Interviewer: The target is a bacterial PemK/MazF family toxin from a type II toxin-antitoxin system: MPITIHPKVGQILLCDFSRGFKEPEMVKPERPVIVLSPEMKGRPRLVTVVALSTTPPNPVMPYHLELPRACLPQLGRFQDRRSWVKGDMVYAVGFHRLELIRLGKRDPNTGKRLYFKDRLGRERMRDVYACVLQALNLGRLEPHL

The starting antibody Fv, with heavy (HC) and light (LC) chains each numbered sequentially, is: VH: QVQLQESGPGLVKPSETLSLTCTVSGFSDSPIYLHWVRQAPGKGLEWLGVITRSGATGYNTPFTSRLTISVDTSKNQFSLKLSSVTAADTAVYYCARLWPPFKQHWGQGTLVTVSS VL: EIVLTQSPDFQSVTPKEKVTITCRASQSVFNNLHWYQQKPDQSPKLLIKHTSILESGIPSRFSGSGSGTDFTLTINSLEAEDAATYYCQQSLSYPLTFGQGTKLEIK

Designer: The structures and binding effects described here may be plausible, but all are computed rather than measured.

Interviewer: What does HC S to N at position 54 do?

Designer: Predicted affinity falls sharply. In CDR-H2, HC S54 hydrogen-bonds to target E66 through both backbone and side chain, and rests against target R82. The candidate has no reliable pose, so I can only infer that the longer asparagine disturbs this close fit.

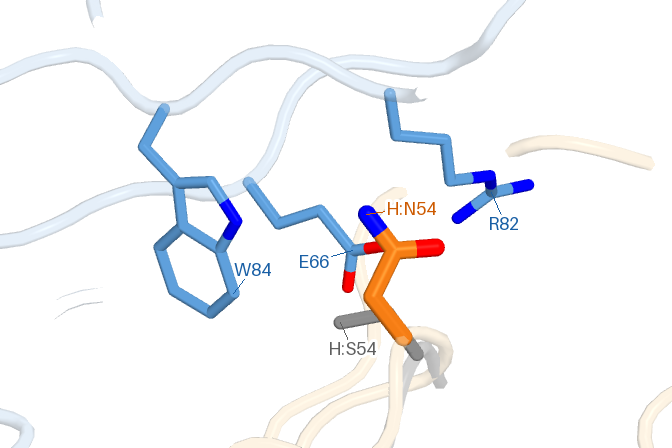
HC S to N at position 54 near target E66, R82 and W84, with the old side chain gray, the new one orange and target residues blue. Only one of the repeated predictions is pictured each time, with dashes for its possible hydrogen bonds; the text counts only contacts that most of the models share.

Interviewer: And LC K to Y at position 49?

Designer: It ranks far lower. This framework lysine grazes target E142 and P143, while the tyrosine version cannot be placed confidently. Losing a positive charge near the glutamate may be the cost.

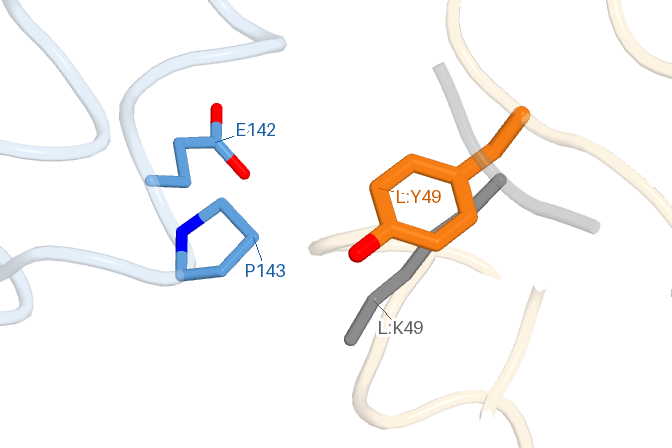
LC K to Y at position 49, beside target E142 and P143.

Interviewer: What about LC Y to K at position 94?

Designer: That is expected to hurt badly. The CDR-L3 tyrosine lies against target V60, M61 and P62. No dependable pose emerges with lysine, whose charge probably suits this nonpolar patch poorly.

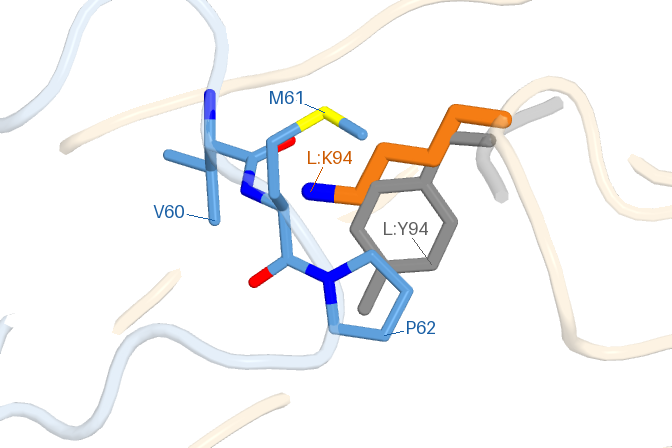
LC Y to K at position 94, overlaid on the earlier pose, with target V60, M61 and P62.

Interviewer: How does HC F to Y at position 102 fare?

Designer: It ranks higher and becomes the working design. The CDR-H3 phenylalanine only brushes target D127. Tyrosine hydrogen-bonds to it and packs against target R126 and E142, suggesting that the added hydroxyl secures the ring among charged neighbors. HC K103 also gains a salt bridge to target D127, though it nears the like-charged target R124.

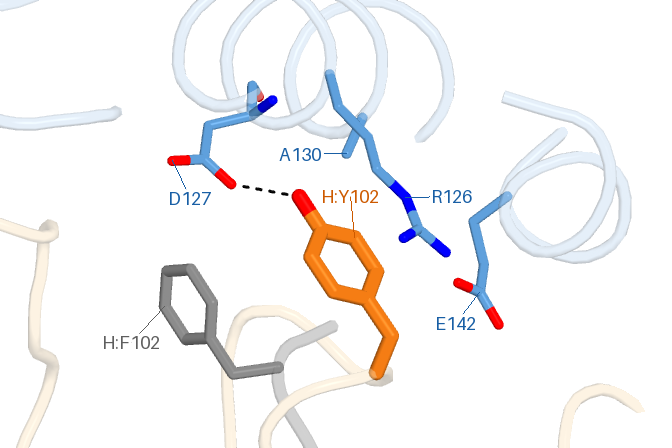
HC F to Y at position 102, among target R126, D127 and E142.

Interviewer: Next door, what about HC P to H at position 101?

Designer: Predicted affinity falls. Proline just reaches target E142, whereas histidine packs against target A130 and E142 and bonds to the latter through its backbone. However, salt bridges from HC K103 to target D127 and from LC K49 to target E142 disappear, perhaps outweighing the local gain.

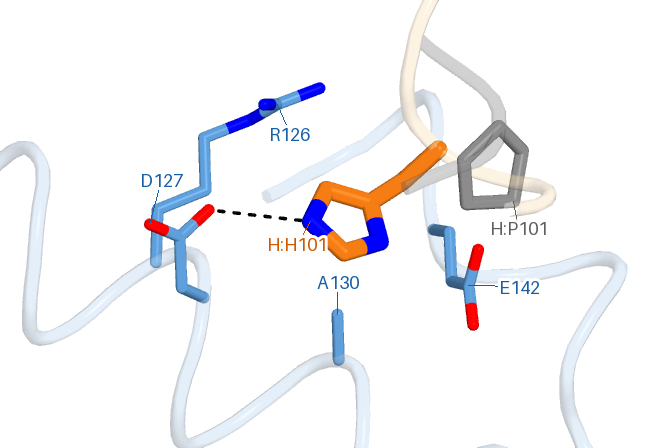
HC P to H at position 101, near target A130 and E142.

Interviewer: Suppose HC T to V at position 52 accompanies HC Y to L at position 102?

Designer: The pair is computed to be strongly unfavorable, with no trustworthy pose. HC T52 hydrogen-bonds to target E66, as HC Y102 does to target D127. Neither new side chain can do that, although their effects cannot be separated.

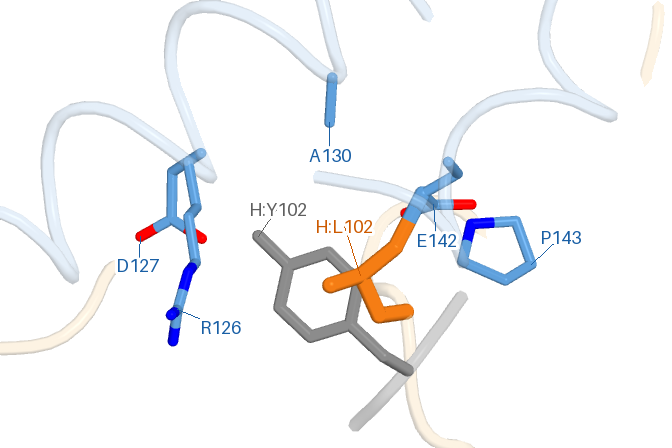
HC Y to L at position 102, with target R126, D127 and E142.

Interviewer: And HC Y to E at position 102, alone?

Designer: It ranks far lower, and its placement is uncertain. The ring's packing is given up for a negative charge, which target D127 and E142 would plausibly repel.

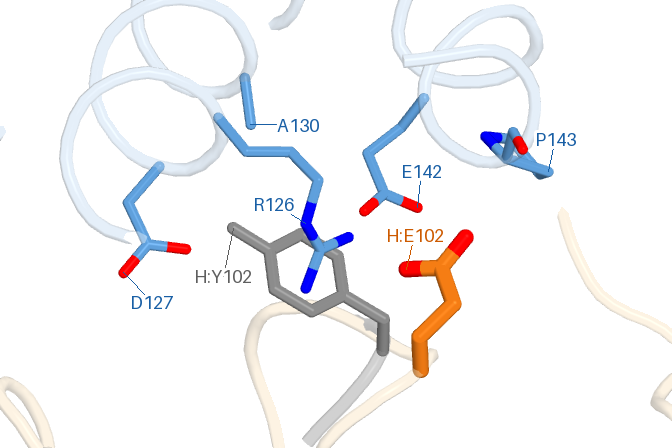
HC Y to E at position 102, with target R126, D127 and E142.

Interviewer: What about HC S to Y at position 30 with HC Y to F at position 102?

Designer: Predicted affinity falls steeply, and no pose is convincing. Restoring phenylalanine removes the hydroxyl near target D127. HC S30 only skims target R124, and a bulky ring there might add a penalty of its own.

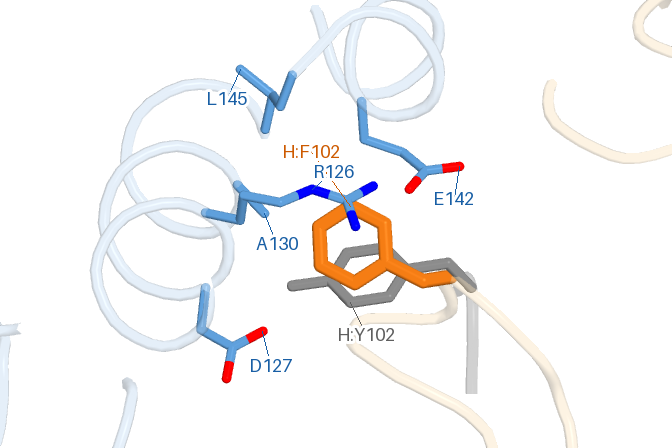
HC Y to F at position 102, with target R126, D127 and E142.

Interviewer: How does LC Y to R at position 94 compare?

Designer: It ranks far below the working design and cannot be positioned reliably. As with lysine, the patch from target V60 to P62 seems to prefer an aromatic face to a flexible, charged chain.

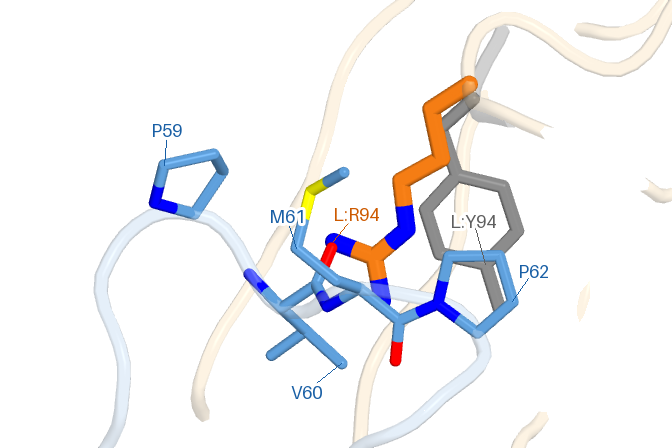
LC Y to R at position 94, overlaid on the earlier pose, with target V60, M61 and P62.

Interviewer: And HC Y to T at position 102 plus HC Q to D at position 104?

Designer: Together they are expected to hurt greatly. Threonine is probably too short to reproduce the tyrosine's contacts, while HC Q104 has no lasting contact to lose. Without a credible pose, each replacement's share is unknown.

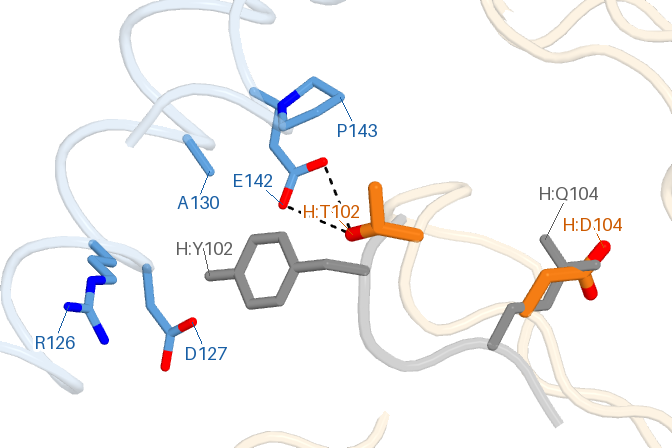
HC Y to T at position 102 and Q to D at position 104, with target R126, D127 and E142.

Interviewer: What comes of HC Y to H at position 33 with HC G to N at position 58?

Designer: Predicted affinity rises, and both are carried forward. In CDR-H1, HC Y33 hydrogen-bonds to the backbone of target H64 and L65, which histidine only grazes. Meanwhile HC N58, where glycine makes no steady contact, meets target P59 and bonds to the backbone of target V60. That new attachment may compensate, but neither replacement is tested alone.

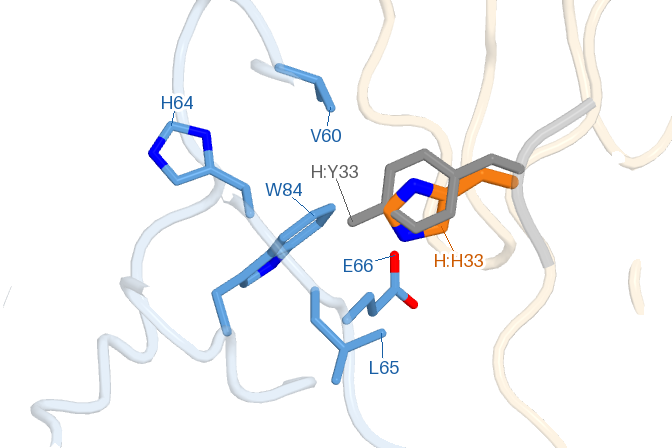
HC Y to H at position 33, near target H64, L65 and E66.

Interviewer: Then HC N to M at position 58 with HC W to V at position 99?

Designer: This candidate ranks far lower, with no settled pose. Methionine lacks the amide that bonds to target V60, and valine probably cannot span target L65, A130 and C131 as the CDR-H3 tryptophan does. Either loss could matter.

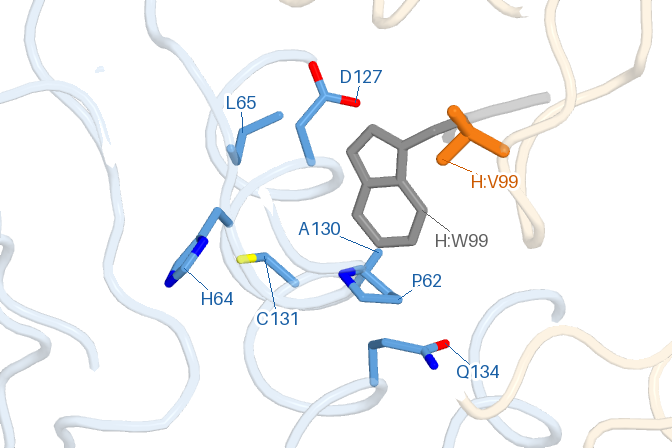
HC W to V at position 99, overlaid on the earlier pose, with target L65, A130 and C131.

Interviewer: What about HC A to S at position 56 and HC Y to R at position 102?

Designer: They are computed to be unfavorable. Serine trades alanine's packing against target W84 for a hydrogen bond to the backbone of target P57. Arginine forms salt bridges with target E123, D127 and E142, but sits beside the positive target R126. That repulsion, or packing lost at HC P31 and S54, may outweigh the bridges.

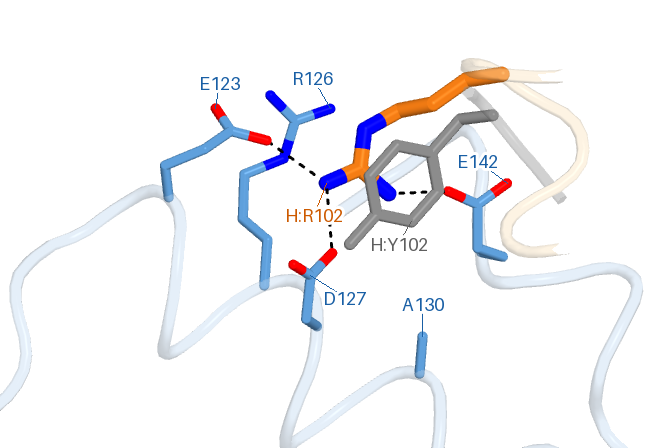
HC Y to R at position 102, among target E123, R126, D127 and E142.

Interviewer: And HC W to V at position 99 with LC N to H at position 32?

Designer: Predicted affinity falls. The CDR-L1 histidine turns faint contacts with target Q134 and N137 into packing, plus a hydrogen bond to the glutamine. But valine merely brushes target P62, and HC Y102 loses its bond to the target D127 side chain. Giving up the tryptophan's hydrophobic packing is a likely cost.

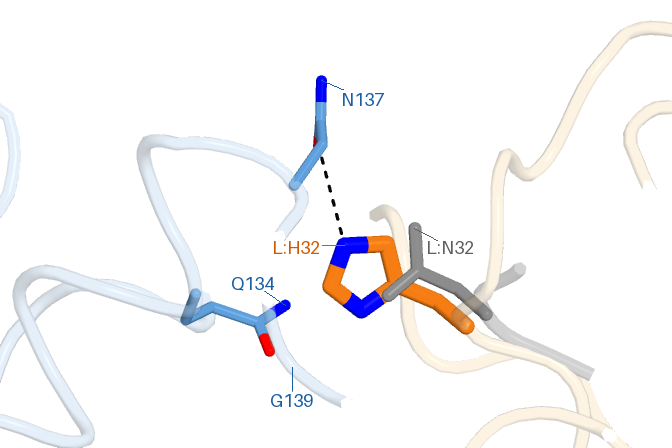
LC N to H at position 32, beside target Q134 and N137.

Interviewer: How about HC K to P at position 103 with LC S to G at position 91?

Designer: The pair ranks higher and joins the working design. Proline gives up lysine's salt bridges to target E123 and D127, but also removes a positive charge near target R124. Glycine keeps serine's backbone bond to target Q134. New hydrogen bonds link the HC P101 backbone to target R126 and HC Y102 to target R124, so CDR-H3 may sit better, though the credit cannot be divided.

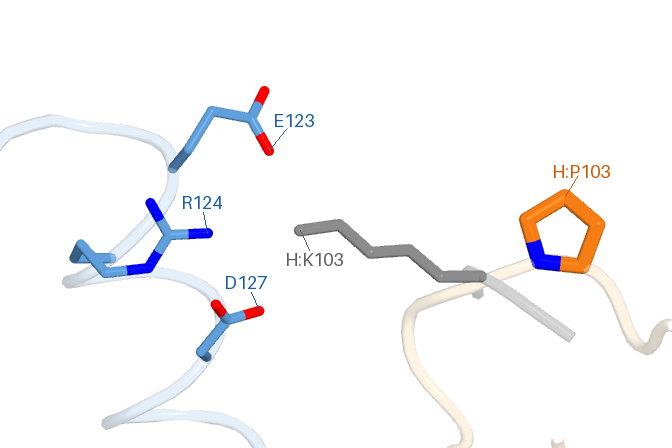
HC K to P at position 103, with target E123, R124 and D127.

Interviewer: And HC W to F at position 99 with LC I to M at position 53?

Designer: That is expected to hurt severely. Methionine lies against target P143, which isoleucine hardly reaches, but phenylalanine loses the tryptophan's hold on target L65 and C131. The newly gained bonds to target R124 and R126 vanish too. A smaller ring may be unable to support the loop.

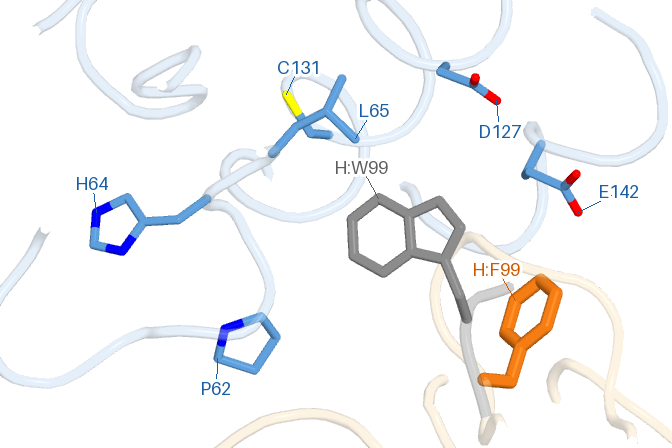
HC W to F at position 99, near target L65 and C131.

Interviewer: Which design ranks highest overall?

Designer: The one carrying HC H33, N58, Y102 and P103 with LC G91. It ranks far above the start, and its interface is confidently predicted: VH: QVQLQESGPGLVKPSETLSLTCTVSGFSDSPIHLHWVRQAPGKGLEWLGVITRSGATNYNTPFTSRLTISVDTSKNQFSLKLSSVTAADTAVYYCARLWPPYPQHWGQGTLVTVSS VL: EIVLTQSPDFQSVTPKEKVTITCRASQSVFNNLHWYQQKPDQSPKLLIKHTSILESGIPSRFSGSGSGTDFTLTINSLEAEDAATYYCQQGLSYPLTFGQGTKLEIK

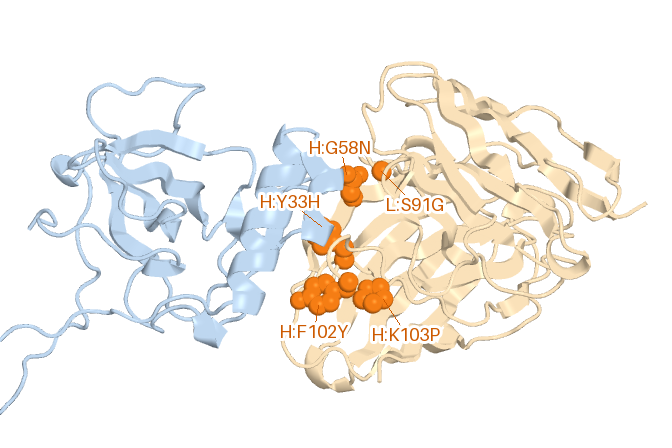
The whole final complex, with the target pale blue, the binder pale orange and side chains that differ from the start as orange spheres.

Interviewer: So what does this target want from a binder?

Designer: The predictions favor three aromatic anchors: HC W99 against target L65 and C131, LC Y94 across target V60 to P62, and HC Y102 hydrogen-bonding to target R124 and D127. Around them, they favor small hydroxyl side chains at HC 52 and 54 for target E66, an amide at HC 58 for the backbone of target V60, and lysine at LC 49 for target E142.

They disfavor positive charge at LC 94, replacing the tyrosine at HC 102, and shrinking HC 99, although that last evidence comes only from paired replacements. Extra salt bridges or local contacts are not expected to help reliably when they cost contacts elsewhere.